# A helical minibinder against a glyoxalase-family protein

The binder covered a surface built mostly from loops, with a few strand residues among them, where aromatic side chains lay between acidic ones. The target was a glyoxalase/bleomycin resistance protein/dioxygenase from the Terrabacteria group, and the binder had 73 residues.

Target sequence: MTDSPAPGLHLQPMVHVQQMEPAVAFYEALGATVLHGSRDGDFVMLRIGDSQLGLLAHPPNPEQNEGTVELNFDTADDLAAVQTRLAAAGVTIVAPANDTGFGQQLQVATPDGLLVKINRLEPDRYR

Starting binder: ESLLERFKRYPGRGFLMSYNLEEFAELAEEMDEGEVEEFFRRAIRFMSDRRLERFAEQLPPENRELLERLRRQ

The two are predicted to dock like this:
Amino acid sequence: MTDSPAPGLHLQPMVHVQQMEPAVAFYEALGATVLHGSRDGDFVMLRIGDSQLGLLAHPPNPEQNEGTVELNFDTADDLAAVQTRLAAAGVTIVAPANDTGFGQQLQVATPDGLLVKINRLEPDRYR
Amino acid sequence: ESLLERFKRYPGRGFLMSYNLEEFAELAEEMDEGEVEEFFRRAIRFMSDRRLERFAEQLPPENRELLERLRRQ
Repeated sequence: MTDSPAPGLHLQPMVHVQQMEPAVAFYEALGATVLHGSRDGDFVMLRIGDSQLGLLAHPPNPEQNEGTVELNFDTADDLAAVQTRLAAAGVTIVAPANDTGFGQQLQVATPDGLLVKINRLEPDRYR
Repeated sequence: ESLLERFKRYPGRGFLMSYNLEEFAELAEEMDEGEVEEFFRRAIRFMSDRRLERFAEQLPPENRELLERLRRQ
């Protein structure tokens, strides 16, 4: 059993890297620590300061509208409620809350058209 | 590059984070028998039980039976 994260959205950018091990070493030199994943694997979650940073050792997927650096947020909030609130505030919904394999994701756009992803990991005794 | 070629290069957790369950079900139908077994073993390793049940619902019966058999191992 794991504690729930605090309410609200928490920064969790994702960065696509060519090789995981040198990338992890770079962020460790900046003061990050590995929270999850293997240094020679294709996914690592880092903590730096009070934030998390994810590394993905594969090219961005244009079919998922991924760039090399992606603004992501993590939340324990209900994504349907988040979507409704953001739509009422005039935020562009790019993709409604849907299943992403490990949880749910909502995609929105900034006024400048930058894609922002908001993730809710499923409650998870399997972390 | 095809989704199958991407899976072959990036077969772990990072790949599973990039695609949704419908795409994974379609990918499994493109794989040969050994590839499908490896793919399903990785899904079992990284997906929660609830997500695996939803994934199984996307699969045709042959693949659903294979996934369920592998889960019992």

All structures and binding effects described here came from prediction, and none from experiment. Each step mutated the reference, meaning the best design so far, and was compared with it. Target residues are identified as such; all others belong to the binder.

## Step 1: p.Asp49Tyr

Asp49, at the start of helix 5, had no stable contact with the target. With tyrosine there, predicted affinity fell sharply. The variant could not be placed reliably, and no lost contact explained why.

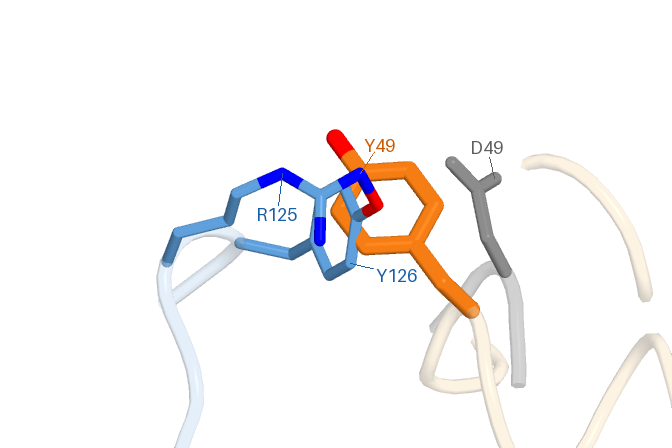
Mutation p.Asp49Tyr is overlaid on the reference pose, with the old side chain gray, the new one orange, and target Arg125 and Tyr126 blue. In every panel, a dashed line is a polar contact in that particular model; a bond that most other predictions lack is treated as absent in the text.

## Step 2: p.Tyr19Arg

The loop residue Tyr19 rested against target Asn61. Arginine made the modelled interaction much weaker and left the binding mode uncertain. A flexible, charged chain was probably a poor substitute for a flat ring against that amide.

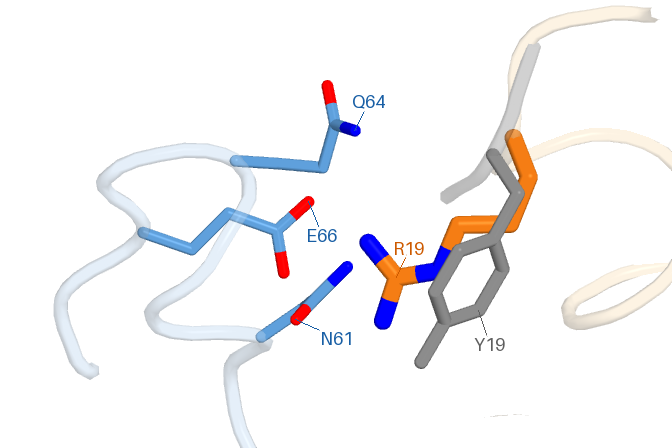
Mutation p.Tyr19Arg is overlaid on the reference pose near target Asn61, Gln64 and Glu66.

## Step 3: p.Gly14His/p.Leu16Glu/p.Ser18Thr/p.Asp49Ala

In helix 2, the Gly14 backbone hydrogen-bonded to target Asp42 and His58, Leu16 grazed target Phe102, and Ser18 bonded to target His58. Asp49 had no regular partner. The combination underperformed badly in silico, with no dependable placement. Crowding at position 14 or a carboxylate beside an aromatic ring could have contributed, but the effects were not separable.

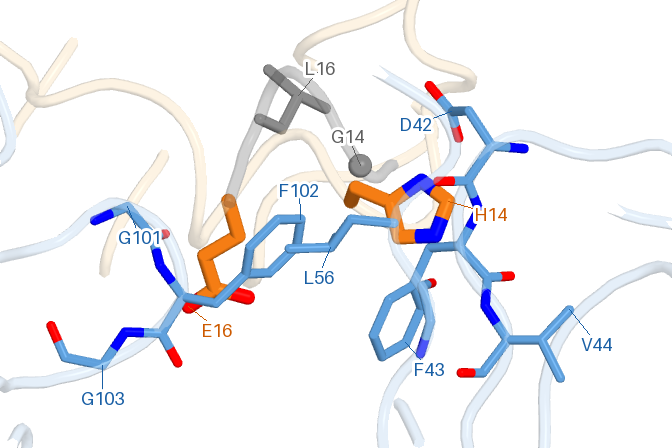
Mutations p.Gly14His/p.Leu16Glu are overlaid on the reference pose near target Asp42, Phe43 and Phe102.

## Step 4: p.Arg13Met

Arg13 in helix 2 lay across target Phe43 and Phe102, its backbone bonded to target Asp42. Predicted affinity decreased steeply with methionine, and no convincing complex formed. Since methionine offers the same backbone and a greasy chain, the guanidinium group probably mattered, perhaps through cation–π attraction to the rings.

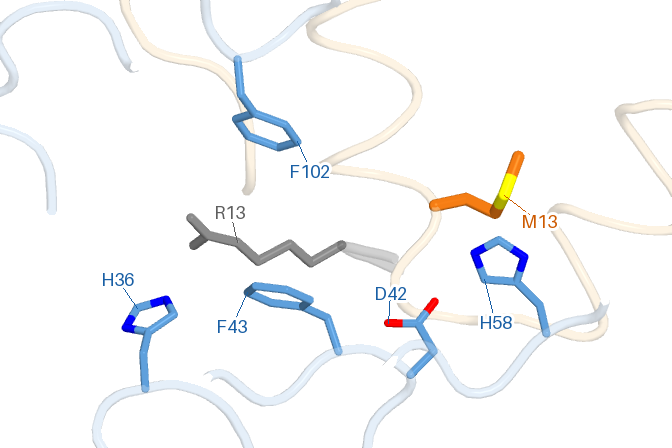
Mutation p.Arg13Met is overlaid on the reference pose beside target Asp42, Phe43 and Phe102.

## Step 5: p.Arg6Asp/p.Asn20Ala/p.Arg50Gln/p.Arg54Asp

Arg6 in helix 1 hydrogen-bonded to target Asn61, and the loop residue Asn20 brushed target Asp99 and Thr100. In helix 5, Arg50 formed a salt bridge with target Glu122, while Arg54 just reached target Asp99. The modelled interaction became far weaker, its geometry unresolved. Removing three positive charges and adding two negative ones likely suited this acidic surface poorly.

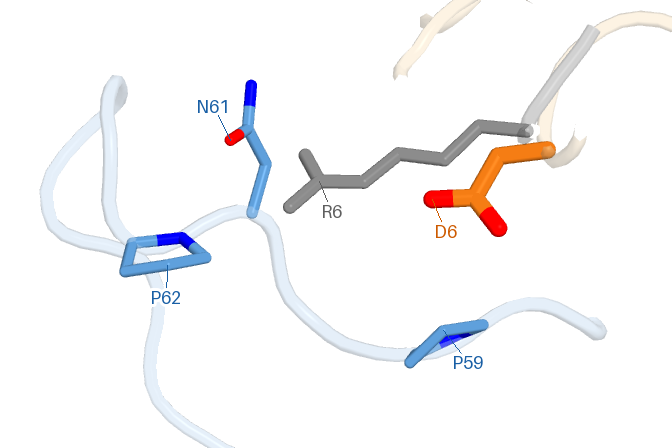
Mutation p.Arg6Asp is overlaid on the reference pose beside target Pro59, Asn61 and Pro62.

## Step 6: p.Arg6Glu/p.Arg13Gln/p.Ser48Leu/p.Arg50Lys

Arg6 bonded to target Asn61, Arg13 covered the two target phenylalanines, and Arg50 paired with target Glu122. Ser48, in the loop before helix 5, made no lasting contact. Predicted affinity fell a long way, and no new contacts could be trusted. Losing Arg13 was a plausible cause given step 4, though any of the four could have contributed.

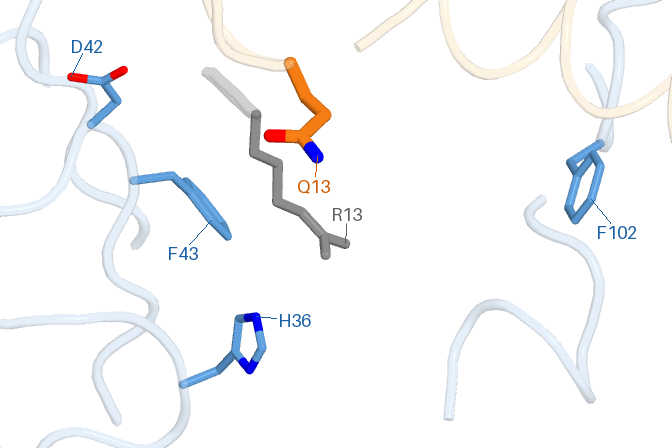
Mutation p.Arg13Gln appears with target Asp42, Phe43 and Phe102.

## Step 7: p.Met17Leu

Met17, a helical turn beyond Arg13, also sat against target Phe43 and Phe102. The leucine variant underperformed in silico and lacked a well-defined position. Both residues are hydrophobic, so shape probably counted: unbranched methionine may fit against the rings more easily.

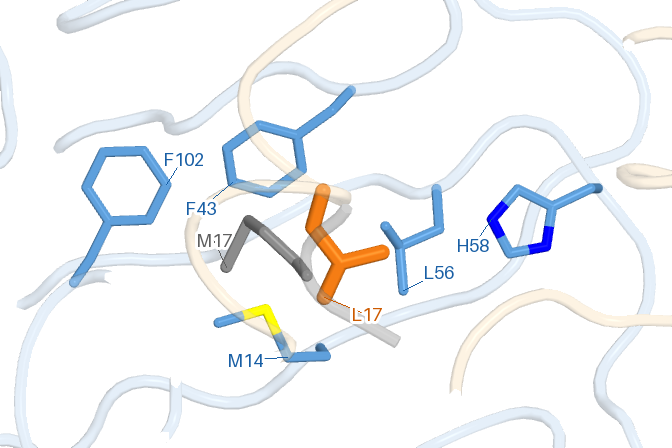
Mutation p.Met17Leu appears with target Met14, Phe43 and Phe102.

## Step 8: p.Asp49Gly

This mutation removed the side chain of Asp49, which had no steady target partner. Predicted affinity decreased, though less than with tyrosine, and the docking was again uncertain. Two such different replacements suggested a role for aspartate itself, possibly in stabilizing the first turn of helix 5.

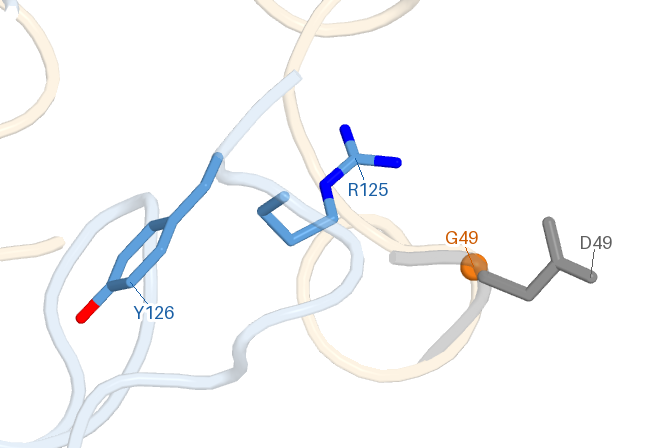
Mutation p.Asp49Gly is shown near target Arg125 and Tyr126.

## Step 9: p.Arg13Lys/p.Phe15Asn/p.Asp49Gly/p.Arg50Lys

Arg13 met the target's aromatic pair and Arg50 its Glu122. Phe15 in helix 2 only skimmed target Asp42 and His58, and Asp49 held no contact. The modelled interaction weakened greatly, leaving no credible arrangement. The lysines preserved charge but may not have replaced arginine's flat bonding group; the set also included the already unfavorable Gly49.

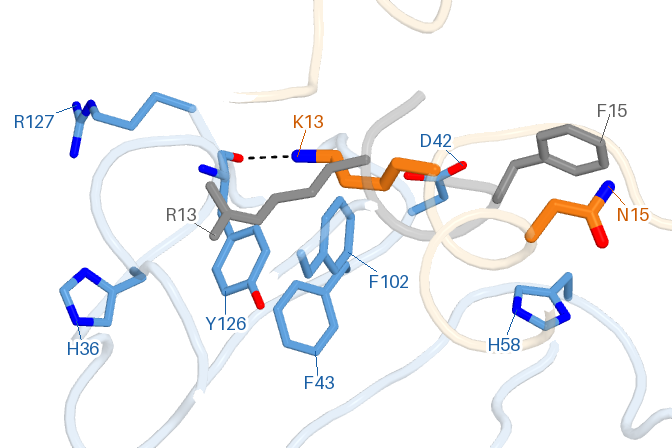
Mutations p.Arg13Lys/p.Phe15Asn appear with target Asp42, Phe43, His58 and Phe102.

## Step 10: p.Ser48Gly

Ser48, without a persistent target contact, was now changed alone. Predicted affinity fell heavily, and the binder had no clear placement. Contacts did not explain this, although glycine may have loosened the loop leading into helix 5. The starting design remained the reference.

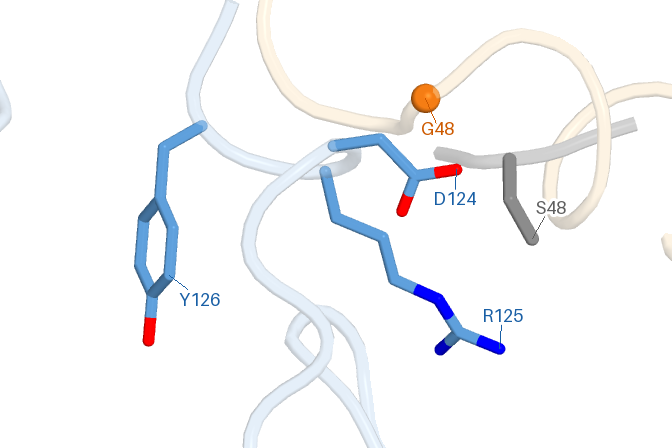
Mutation p.Ser48Gly is shown near target Asp124, Arg125 and Tyr126.

## Step 11: p.Phe46His/p.Met47Phe/p.Arg51Gln/p.Arg54Lys

Phe46 in helix 4 leaned on target Phe102, and the loop residue Met47 grazed target Gly101. Arg51 in helix 5 formed salt bridges with target Asp99 and Glu122, lay along target Gly101 and Gly103, and bonded to the latter's backbone. Arg54 lightly touched target Asp99. This variant outperformed the start in silico and became the reference.

His46 kept the contact with target Phe102, while Phe47 covered target Gly101 and Phe102. Gln51 hydrogen-bonded to target Asp99 and the backbone of target Thr100 and Gly103, and Lys54 now supplied a salt bridge to target Asp99. Ser48 also met target Glu122, although Arg50 came near the like charge of target Arg120. A closer fit around this glycine-rich target loop probably outweighed the lost Arg51 bridges, but no single mutation could be credited.

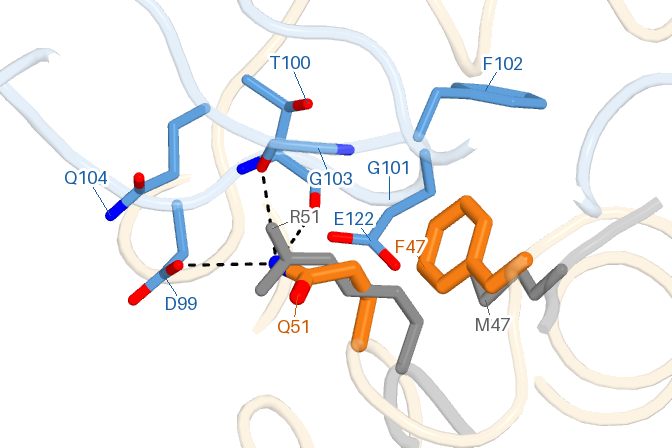
Mutations p.Met47Phe/p.Arg51Gln appear with target Asp99 through Gln104 and Glu122.

## Step 12: p.Arg13Ala/p.Leu16Ala/p.Leu21Ile/p.Ser48Val

In the new reference, Arg13 kept its earlier contacts and bonded to the backbone of target Arg125, despite their like charges. Leu16 pressed on target Phe102. Leu21 in helix 3 and Ser48 made backbone-to-backbone hydrogen bonds with target Asp99 and Gly101, respectively. Predicted affinity decreased drastically, and no reliable complex emerged. The alanines likely uncovered the aromatic patch, and the β-branched replacements may have strained the backbone pairing.

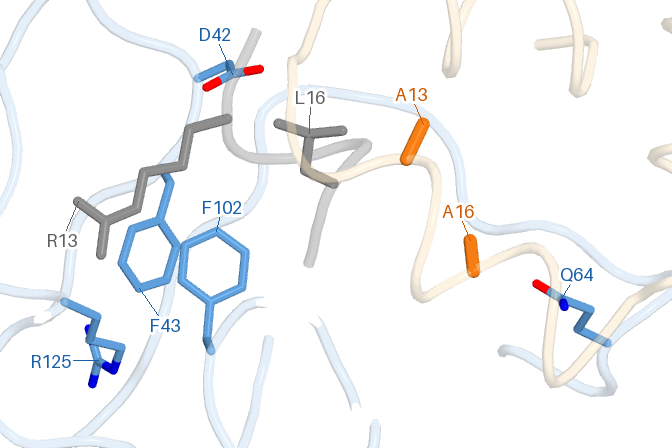
Mutations p.Arg13Ala/p.Leu16Ala are overlaid on the reference pose near target Phe43, Phe102 and Arg125.

## Step 13: p.Phe24Leu

Phe24 in helix 3 had no consistent contact with the target. With leucine, predicted affinity rose, and the mutation was carried forward. Leu24 made no contact either, but target Arg127 gained a hydrogen bond with the Phe47 backbone and a salt bridge with Asp49. Arg50 also no longer sat close to target Arg120. Repacking within the binder may have adjusted this edge of the interface.

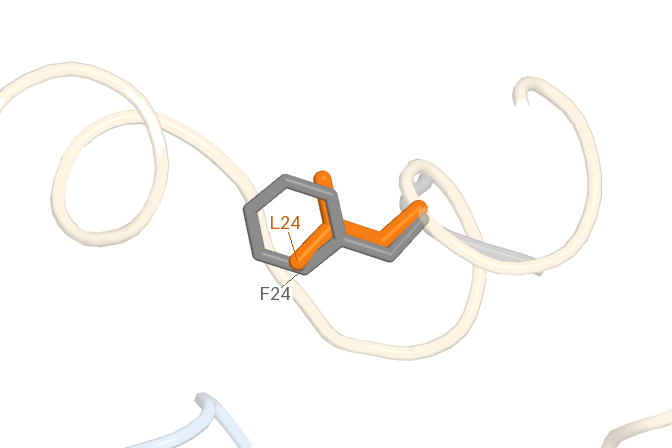
Mutation p.Phe24Leu is shown, with no target residue close enough to draw.

## Step 14: p.Val36Ala

Val36 lay in helix 4, away from the interface. The modelled interaction got weaker with alanine, so valine stayed. The His46 backbone gained a bond to target Arg125, but hydrogen bonds were lost between Arg13 and target Arg125, Gly14 and target His58, and Phe47 and target Arg127. The smaller side chain perhaps supported the helices less well.

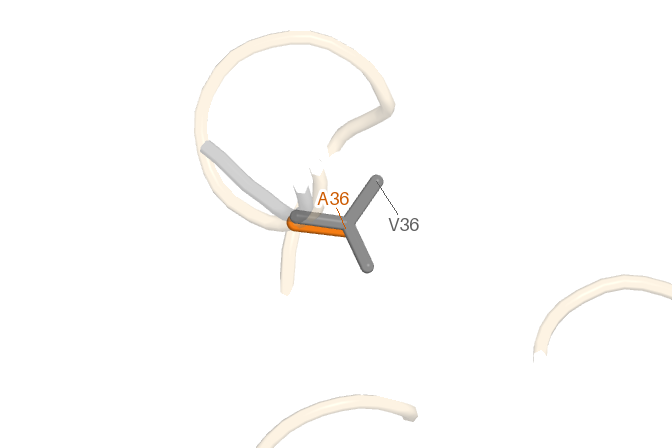
Mutation p.Val36Ala is shown, with the target too distant to draw.

## Step 15: p.Lys54Asp

Lys54 lay against target Asp99 and formed a salt bridge with it. Reversing the charge made predicted affinity fall steeply and left the binder without an assured position. An attraction had most likely become repulsion between carboxylates, consistent with step 5, which also contained Asp54.

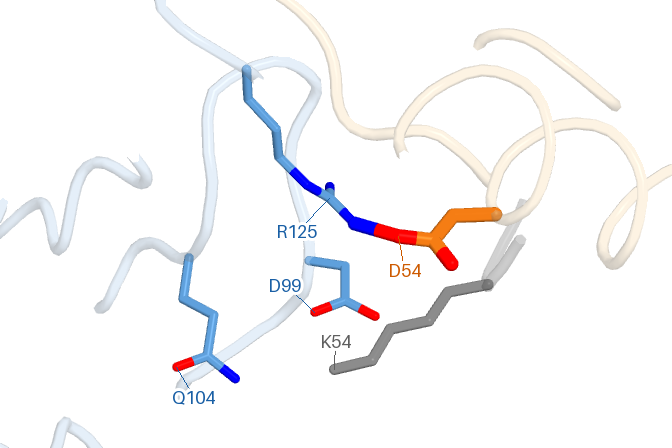
Mutation p.Lys54Asp is overlaid on the reference pose beside target Asp99, Gln104 and Arg125.

## Step 16: p.Leu3Met

Leu3 in helix 1 made no sustained target contact. Predicted affinity increased with methionine, giving a new reference. Met3 stayed off the target, but binder Met17 now reached target Met14. Backbone bonds from Arg13 and Gly14 to target Asp42, and from Gly14 to target His58, disappeared. Helix 2 may have shifted, trading polar bonds for better hydrophobic packing.

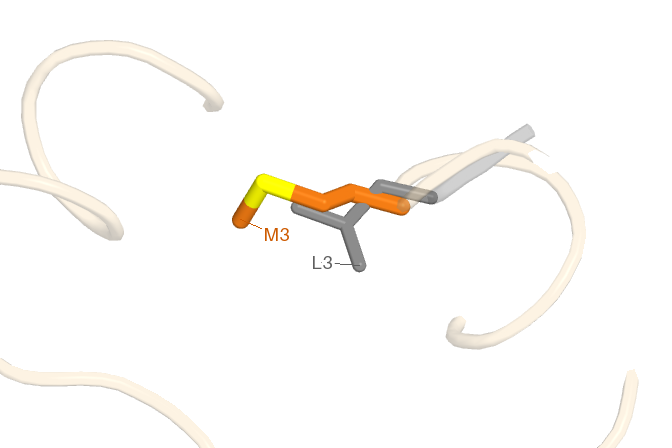
Mutation p.Leu3Met is shown, with no target residue within drawing range.

## The final design and what the target wants

The best design came from step 16 and far outperformed the start in silico, with a confidently predicted interface. It carried p.Leu3Met/p.Phe24Leu/p.Phe46His/p.Met47Phe/p.Arg51Gln/p.Arg54Lys.

Final binder: ESMLERFKRYPGRGFLMSYNLEELAELAEEMDEGEVEEFFRRAIRHFSDRQLEKFAEQLPPENRELLERLRRQ

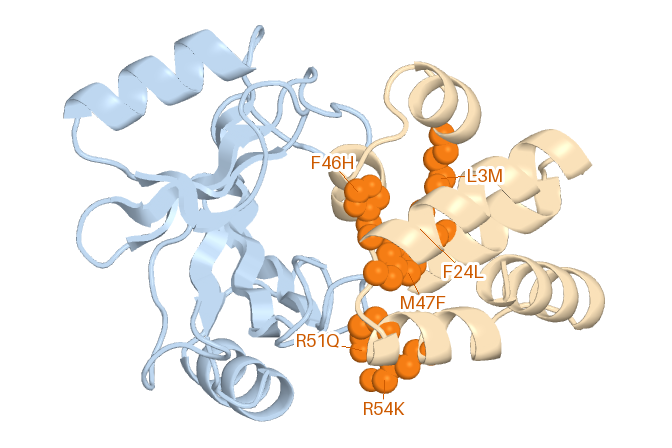
The final complex shows the target in pale blue and the binder in pale orange, with side chains changed from the start as orange spheres.

The predictions favored covering target Phe43 and Phe102 with arginine at binder position 13 and methionine at 17, with Leu16, His46 and Phe47 also surrounding the second ring. Along the target loop from Asp99 to Gly103, they favored backbone pairing by Leu21 and Ser48 and a hydrogen-bonding side chain at 51, although Gln51, His46 and Phe47 were only tested together with Lys54. Positive residues at 50 and 54 matched target Glu122 and Asp99, and tyrosine at 19 suited target Asn61.

The predictions disfavored acidic residues facing the target's carboxylates, and replacement of Arg13, Ser48 or Asp49, even though the last two initially lacked steady contacts. Away from the interface they preferred Met3, Leu24 and Val36, probably because hydrophobic side chains of the appropriate shape positioned the residues that did the binding.